Edits to an antibody Fv against a HigB family toxin

A methionine at the start of a helix marks this site on the target, a HigB family toxin from a type II toxin-antitoxin system of Hyphomicrobiales. Beside it, an acidic loop leads back to another helix. The binder is an antibody Fv. All structures and effects on binding are computational judgments of a modelled interface, not measurements.

Target: MIVIDRRVLQEFVDSLDEMGVQLAASSALSAWMEEVGRASWTSIGEVKSLYPTARTLSGEHIVFNILGTDYCLDVKVDFEKGIVWTKWIGTPDEHNRTYGTGN

Starting design: VH: EVQLVQSGAEVKKPGESLRISCKGSGYTLTNGFIEWVRQMPGKGLEWMGDIFLKDLKTNYSPSFQGHVTISADKSISTAYLQWSSLKASDTAMYYCARFESIDTDANIYWGQGTLVTVSS VL: DIVMTQTPLSLPVTPGEPASISCKSSQSLFSERLKMNGLTWYLQKPGQSPQLLIYWATIRASGVPDRFSGSGSGTDFTLKISRVEAEDVGVYYCQNLLKKPYTFGQGTKLEIK

The two are predicted to dock like this:
Amino acid sequence: MIVIDRRVLQEFVDSLDEMGVQLAASSALSAWMEEVGRASWTSIGEVKSLYPTARTLSGEHIVFNILGTDYCLDVKVDFEKGIVWTKWIGTPDEHNRTYGTGN
Amino acid sequence: EVQLVQSGAEVKKPGESLRISCKGSGYTLTNGFIEWVRQMPGKGLEWMGDIFLKDLKTNYSPSFQGHVTISADKSISTAYLQWSSLKASDTAMYYCARFESIDTDANIYWGQGTLVTVSS
Amino acid sequence: DIVMTQTPLSLPVTPGEPASISCKSSQSLFSERLKMNGLTWYLQKPGQSPQLLIYWATIRASGVPDRFSGSGSGTDFTLKISRVEAEDVGVYYCQNLLKKPYTFGQGTKLEIK
Repeated sequence: MIVIDRRVLQEFVDSLDEMGVQLAASSALSAWMEEVGRASWTSIGEVKSLYPTARTLSGEHIVFNILGTDYCLDVKVDFEKGIVWTKWIGTPDEHNRTYGTGN
Repeated sequence: EVQLVQSGAEVKKPGESLRISCKGSGYTLTNGFIEWVRQMPGKGLEWMGDIFLKDLKTNYSPSFQGHVTISADKSISTAYLQWSSLKASDTAMYYCARFESIDTDANIYWGQGTLVTVSS
Repeated sequence: DIVMTQTPLSLPVTPGEPASISCKSSQSLFSERLKMNGLTWYLQKPGQSPQLLIYWATIRASGVPDRFSGSGSGTDFTLKISRVEAEDVGVYYCQNLLKKPYTFGQGTKLEIK
């Protein structure tokens, strides 16, 4: 898969107000990007075999856990083109407020 | 490419003011931290303080609080370390550093250092 | 402030032999939130700026040879070099990155004997 729109991830890491947290988040995101870059996913089932805690919000959006449950990464996946678009990253509470039922 | 370019060496007298700079090259510094580190001749590294570029909030080591000022001008991707009145004990190498990742290898990038010599 | 104490301060080694450097903190560097230790290691080669070796106590920075490894947790940390090479000469520093002020250890000078 090809990960695009990675500026969202850089802006997120830079926005963290502790350098230790920046290093931890960056390490987790780099591992995620490297794994996705080697993957050839054709279905959500293949995604969940590598990332069992990943979940879908709609048929196109997949949400990954980053640094355990501290952060969630929302992406759009085009399985035909092999593209992963980084759409949003932040805390689960922030994500729920944006995409949750009480939004 | 992440590169921090610091201003050139300075020779000053006690009581003089000085501002040294740390400029991001090849990208714009709009967010994240710039750290300042002192190394006195033949001595170890000392964390002086930092600035968060998003809101320009500063944090100082207690040893440097009130003695130096850390600031930044985001429009020219530059952070500053400043003394209003230098002491001979300020003779040291001064480094800036910054964590970068995502579009580069995750690392702490260091400037080349600015040698400040304060003598009468 | 968290005090970082390195031992030894001077470390003469024969090329090809292992080396080990201890770093102890006056307070735990363990982040309960992140389940990781906020401890970094640097090498400053003669006449150069410091360079990152290890972060979060155990993670090698990009481009760092695998003969370098970090271990430990809480207040006790170790940097190991499995086989010292001539290019490893310099001063090694640990640093607290858990909370400000981000204090350094005193440094360990590694020399070839």

Numbering is sequential along each chain; binder residues carry VH or VL, and unprefixed residues are the target's. Initially, VH E35, VH F99, VL L97 and VL Y102 surround M19, while CDR-H3 spans both helices. This is the first baseline.

Design 1 makes two VH edits, F to W at position 33 (CDR-H1) and T to L at position 104 (CDR-H3). The phenylalanine rests against D17, and the threonine has no steady partner. The pair is predicted to render the binder more potent, and becomes the baseline. The tryptophan adds a hydrogen bond to the D17 backbone, while the leucine meets L9, L29 and S30 and bonds to S26 through its backbone. These gains may outweigh lost bonds to D14, including a salt bridge from VH R98.

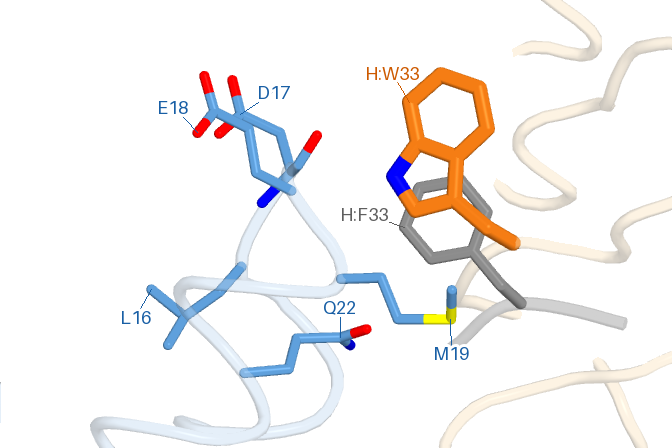
VH F to W at position 33 near D17 and M19, with the old side chain gray, the new one orange and target residues blue. Throughout, dashed lines are the polar contacts of just the one model drawn; only those that persist from model to model count as bonds in the text.

Design 2 combines VH G to S at position 32 with VL R to G at position 33 and VL I to Y at position 59. The arginine touches V21, pairs with D70 and hydrogen-bonds to Y71; the others only graze the target. The model estimates greatly diminished binding, so the baseline stays. The binder cannot be placed reliably, leaving no contacts to interpret.

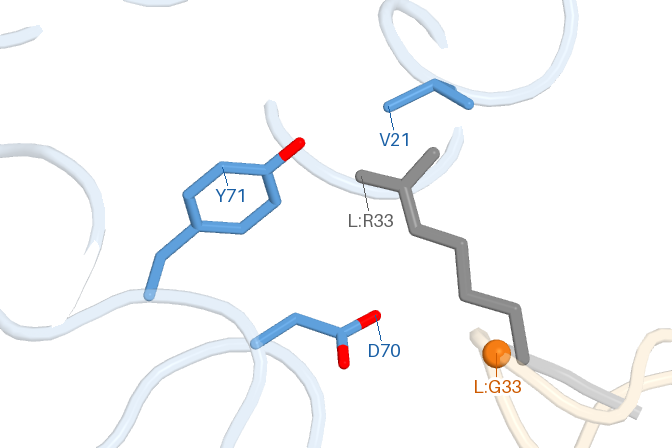
VL R to G at position 33, with V21, D70 and Y71.

Design 3 edits VH: W to F at position 33, E to L at position 35 and F to L at position 99. The tryptophan contacts D17, the glutamate M19, and the phenylalanine V13, M19, Q22, L23 and S26. The prediction is a much tighter binder, and all three edits carry forward. VH F33 now spans D17, E18, M19 and Q22, both leucines touch M19, and VH L99 retains L23. Replacing a charge with hydrocarbon plausibly suits the nonpolar methionine, though no edit is isolated.

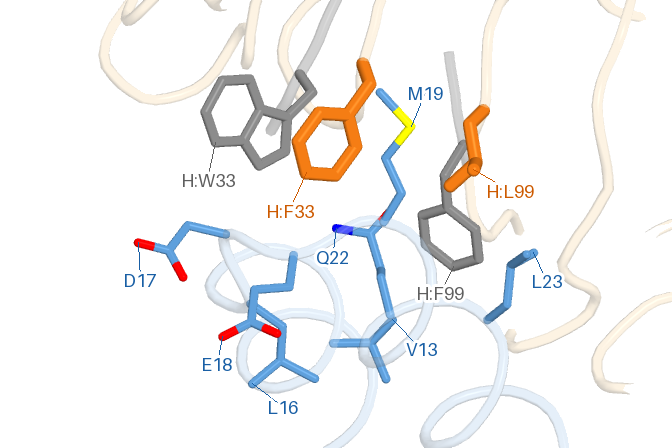
VH W to F at position 33 and F to L at position 99, with D17, M19 and L23.

Design 4 introduces VH D to E at position 50 and VH S to I at position 101. The aspartate touches M19, and the serine hydrogen-bonds to Q10 and S26. Computed potency falls, and the baseline holds. The glutamate leaves M19, while the isoleucine gains V13 but cannot keep the bond to S26. Neighboring backbone bonds to Q10 also disappear, suggesting that CDR-H3 sits less well.

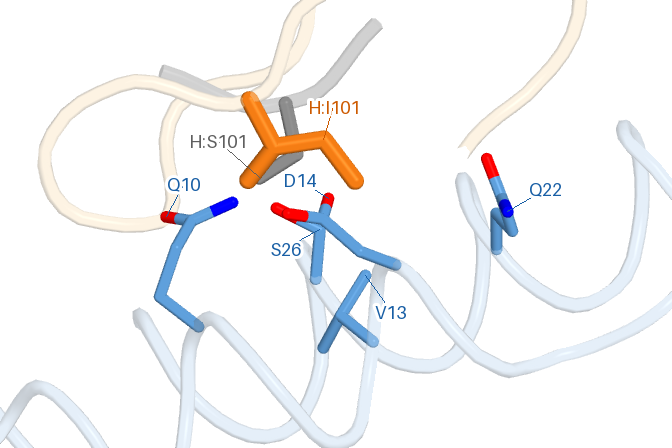
VH S to I at position 101, with Q10, V13 and S26.

Design 5 makes VL R to D at position 33 (CDR-L1), where arginine forms salt bridges with E18 and D70 and a hydrogen bond with Y71. Estimated binding is about unchanged, and the edit is not kept. The aspartate only brushes D70. The bridges may be worth little, as is common where water competes for charged groups.

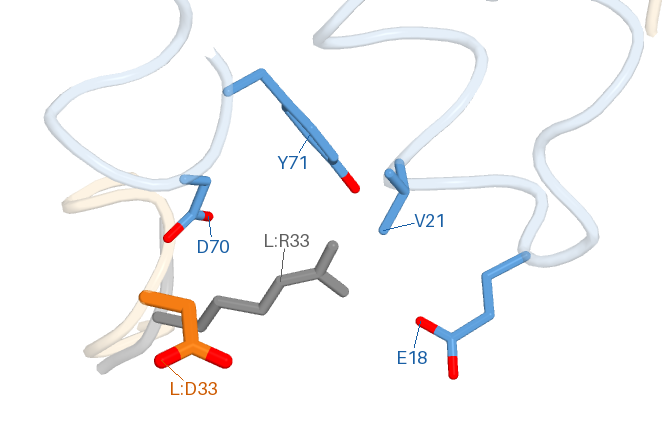
VL R to D at position 33, with E18, D70 and Y71.

Design 6 edits VH: G to F at position 32, D to S at position 50 and F to N at position 52. The glycine grazes Q22, the aspartate touches M19, and the phenylalanine covers L16 and D17. A much looser binder is predicted, and the set is dropped. VH F32 reaches D14, but neither new CDR-H2 residue holds a contact, so lost packing around the target loop is a likely cost.

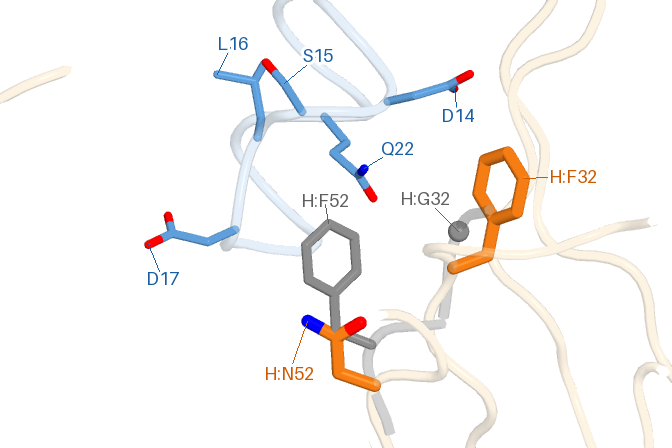
VH F to N at position 52 and G to F at position 32, with D14, L16 and D17.

Design 7 pairs VH F to Y at position 33 with VH F to S at position 52. Together the old rings cover L16 through M19, plus Q22. The edits are expected to render the binder far less potent, and the baseline stays. The tyrosine keeps only D17, and the serine has no steady partner. A new salt bridge from VH K54 to D17 apparently cannot replace the lost packing.

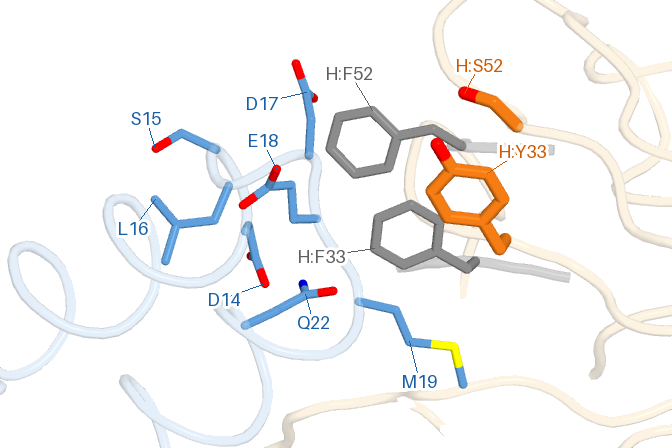
VH F to Y at position 33 and F to S at position 52, with L16, D17 and M19.

Design 8 makes VH L to K at position 35 and VL Y to F at position 102, both at residues lining M19. The model estimates sharply diminished binding, and neither is kept. The lysine still touches M19, but the phenylalanine does not. Burying a charge beside methionine is probably costly, although the missing hydroxyl may also matter.

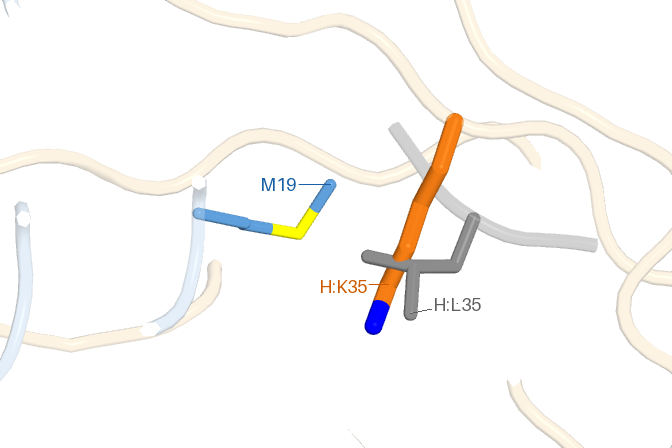
VH L to K at position 35, with M19.

Design 9 edits VH: N to V at position 31, L to E at position 35 and A to P at position 106. The old residues touch D14, M19 and L23, respectively. The computed result is a much looser binder, leaving the baseline in place. Each keeps its partner, and proline adds S26. The charge beside M19 is again suspect, though proline could also strain CDR-H3.

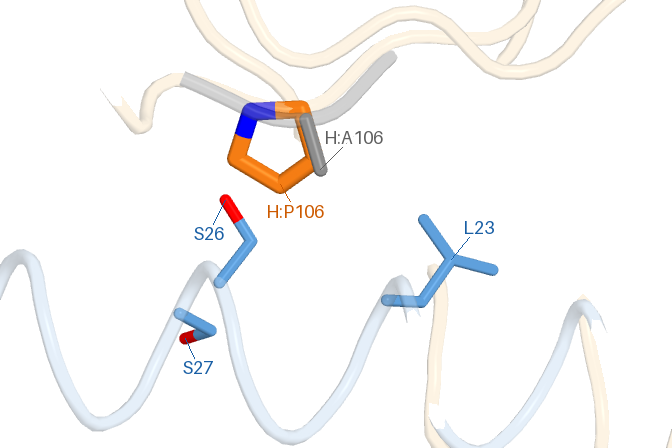
VH A to P at position 106, with L23, S26 and S27.

Design 10 makes VH F to I at position 33, whose ring lies against D17, E18, M19 and Q22. The binder is predicted to be about equally potent, so phenylalanine stays. Isoleucine reaches the same residues, suggesting that nonpolar bulk serves here without an aromatic ring.

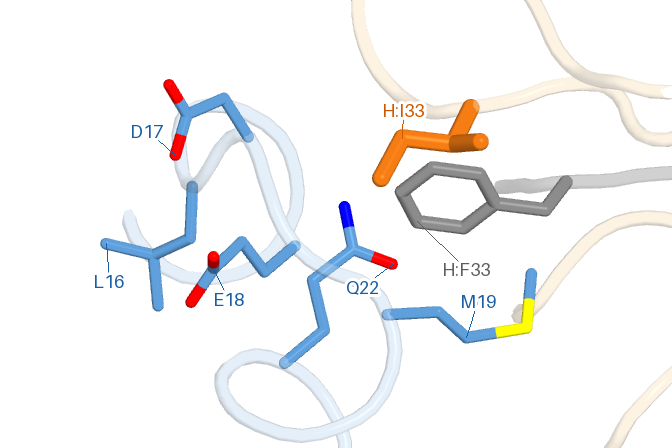
VH F to I at position 33, with D17, E18, M19 and Q22.

Design 11 makes VH F to L at position 52, replacing the ring over L16 and D17. The model estimates diminished binding, and the edit is dropped. Leucine keeps D17 but loses L16, and the salt bridge from VH D103 to R6 also goes. The broader ring probably covers this loop better.

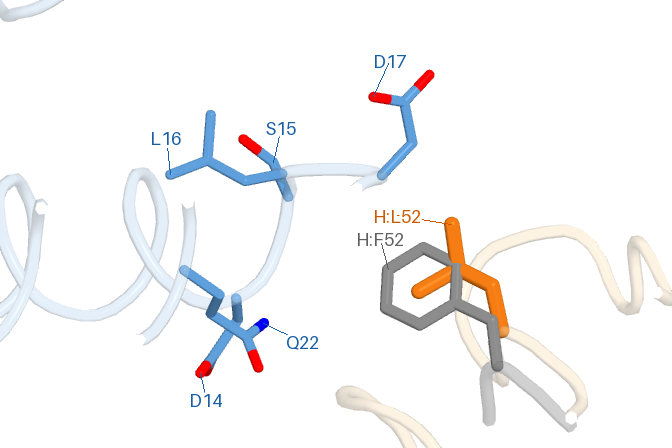
VH F to L at position 52, with L16 and D17.

Design 12 combines VH S to Q at position 101, VH A to W at position 106 and VL R to M at position 33. The serine bonds to Q10 and S26, the alanine touches L23, and the arginine engages E18, D70 and Y71. A looser binder is predicted, and the baseline holds. Glutamine bonds to Q22 and S26 but loses Q10, tryptophan stays on L23, and methionine meets L67 and G68. The larger CDR-H3 side chains may crowd the helices.

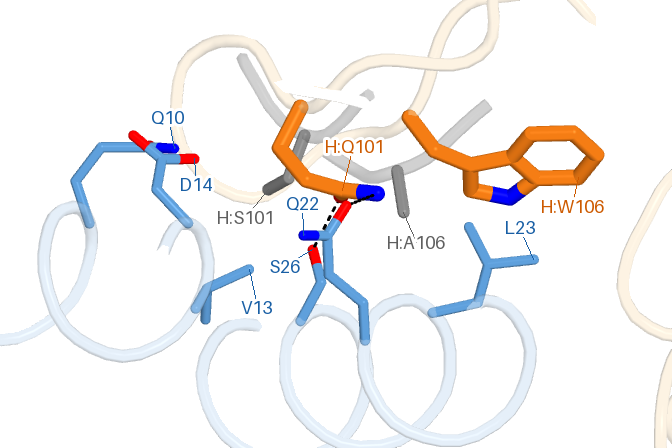
VH S to Q at position 101 and A to W at position 106, with Q22, L23 and S26.

Design 13 makes VL Y to R at position 102 (CDR-L3), where tyrosine flanks M19. This is predicted to render the binder far less potent, and tyrosine stays. Arginine also touches M19, so contacts alone do not explain the drop. A charge probably fits poorly in the methionine's pocket.

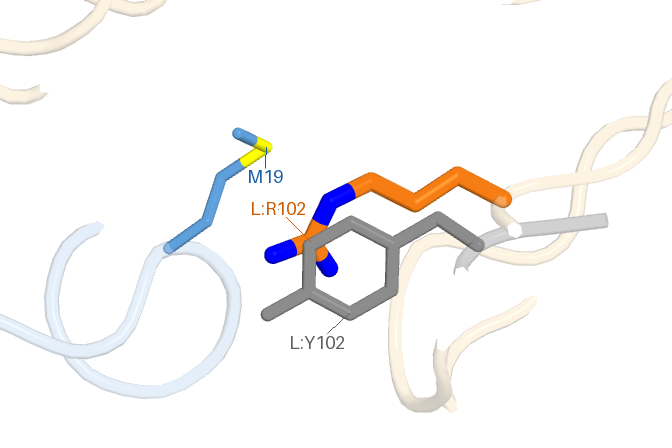
VL Y to R at position 102, with M19.

Design 14 makes VH R to L at position 98, at the base of CDR-H3, where the baseline arginine has no steady target partner. The model estimates boosted binding, and this becomes the baseline. Leucine has no steady partner either, so the contacts offer no explanation; an indirect effect on loop shape is possible.

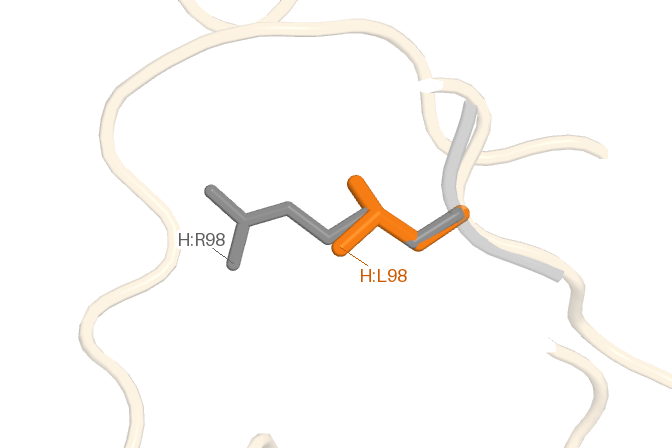
VH R to L at position 98, with no target residue close enough to draw.

Design 15 pairs VH L to G at position 35 with VH S to Y at position 101. The leucine lines M19, and the serine bonds to Q10 and S26. A much looser binder is expected, and both edits are dropped. No reliable bound arrangement emerges, so an emptied pocket wall and a crowded CDR-H3 remain conjectures.

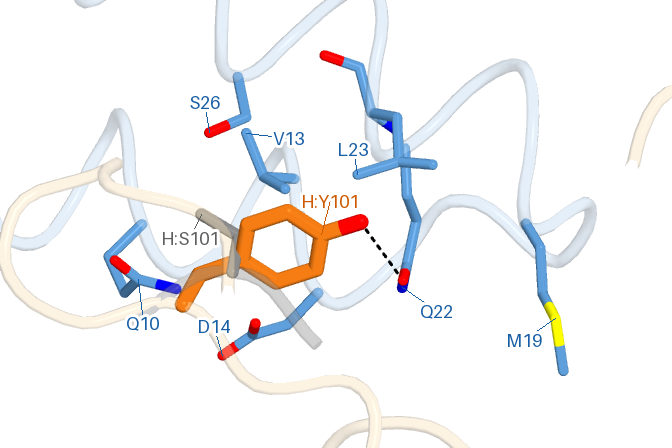
VH S to Y at position 101, with Q10, V13 and S26.

Design 16 makes VH L to T at position 104 and VL L to Y at position 34. The VH leucine contacts L9, Q10, S26 and L29, and the VL leucine V21 and L67. Predicted potency falls steeply, and the baseline stays. Threonine trades L9 and Q10 for S30 and M33, while tyrosine adds A24 and D70. Poorer nonpolar packing between the helices, or displacement by the larger tyrosine, could be responsible.

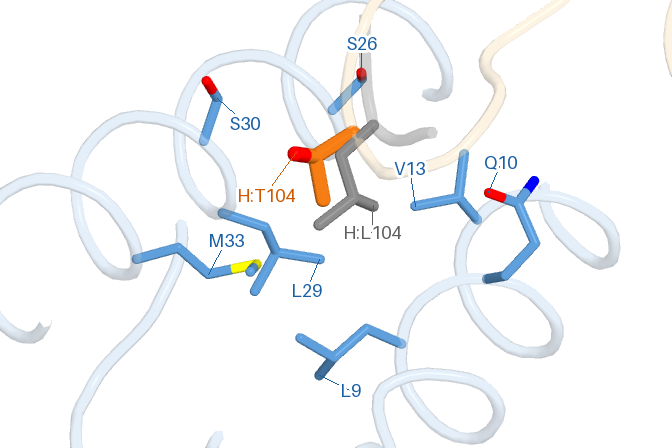
VH L to T at position 104, with L9, Q10, L29 and M33.

Design 17 makes VL W to S at position 56 (CDR-L2). The tryptophan covers G20, L23 and A24 and hydrogen-bonds to the G20 backbone. The model estimates little change in binding, and the edit is not kept. Serine only skims L23 and A24, but CDR-L1 gains contacts with A24, G68 and Y71, which may compensate.

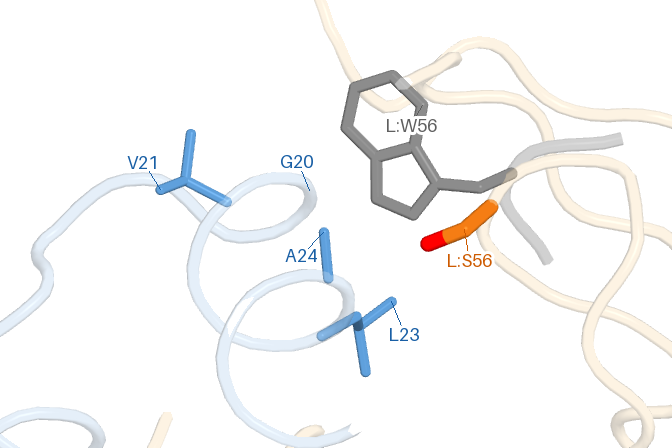
VL W to S at position 56, with G20, L23 and A24.

Design 18 makes VH A to S at position 106, whose methyl group rests on L23. The prediction is a looser binder, so alanine stays. Serine exchanges that contact for a hydrogen bond to S26, which may not repay the cost of stripping water from its hydroxyl.

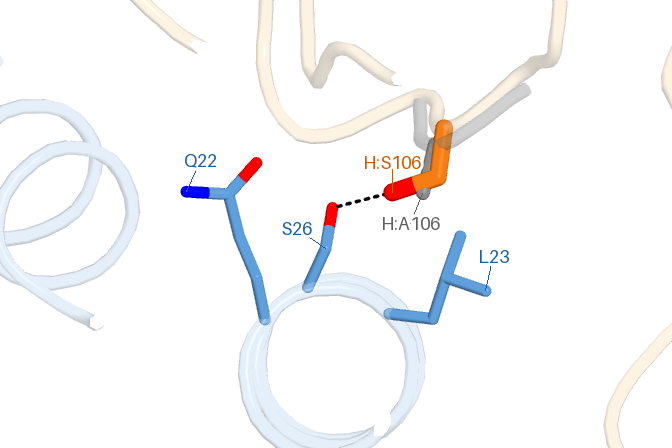
VH A to S at position 106, with L23 and S26.

Design 14 is the best overall, with a confidently modelled interface and much stronger predicted binding than the start. It differs from the start by leucines at VH positions 35, 98, 99 and 104.

Final design: VH: EVQLVQSGAEVKKPGESLRISCKGSGYTLTNGFILWVRQMPGKGLEWMGDIFLKDLKTNYSPSFQGHVTISADKSISTAYLQWSSLKASDTAMYYCALLESIDLDANIYWGQGTLVTVSS VL: DIVMTQTPLSLPVTPGEPASISCKSSQSLFSERLKMNGLTWYLQKPGQSPQLLIYWATIRASGVPDRFSGSGSGTDFTLKISRVEAEDVGVYYCQNLLKKPYTFGQGTKLEIK

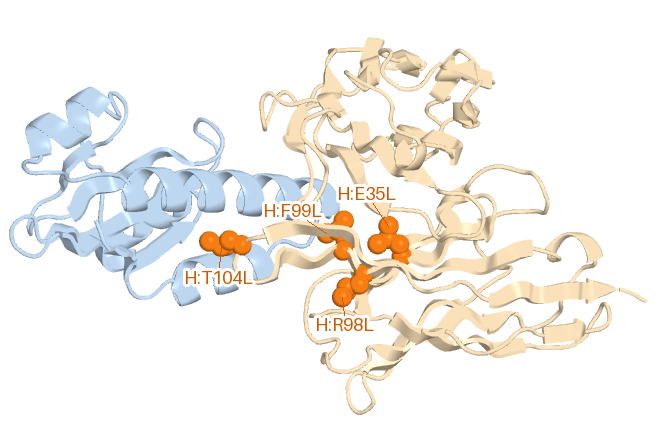
The final complex, target pale blue and binder pale orange, with side chains that differ from the start as orange spheres.

The predictions favor a largely nonpolar pocket around M19, lined by VH L35, VH L99 and VL Y102, with phenylalanine or isoleucine at VH position 33. Every design that introduces a charge at VH position 35 or VL position 102 fares far worse, although VH D50 remains beside the methionine. Over L16 and D17, they favor phenylalanine at VH position 52 above the smaller or polar residues tried.

Along the helices, the favored CDR-H3 has leucine at VH position 104 against L9 and L29, a small hydrogen-bonding serine at 101, and alanine at 106 against L23. The evidence for VH positions 35, 99, 101 and 104 comes only from combined edits, whereas leucine at VH position 98 helps alone, without a steady target contact. The salt bridges of VL R33 and the ring of VL W56 each appear dispensable. The predictions thus favor preserving close nonpolar packing while avoiding new charges beside M19 and added bulk at VH position 101.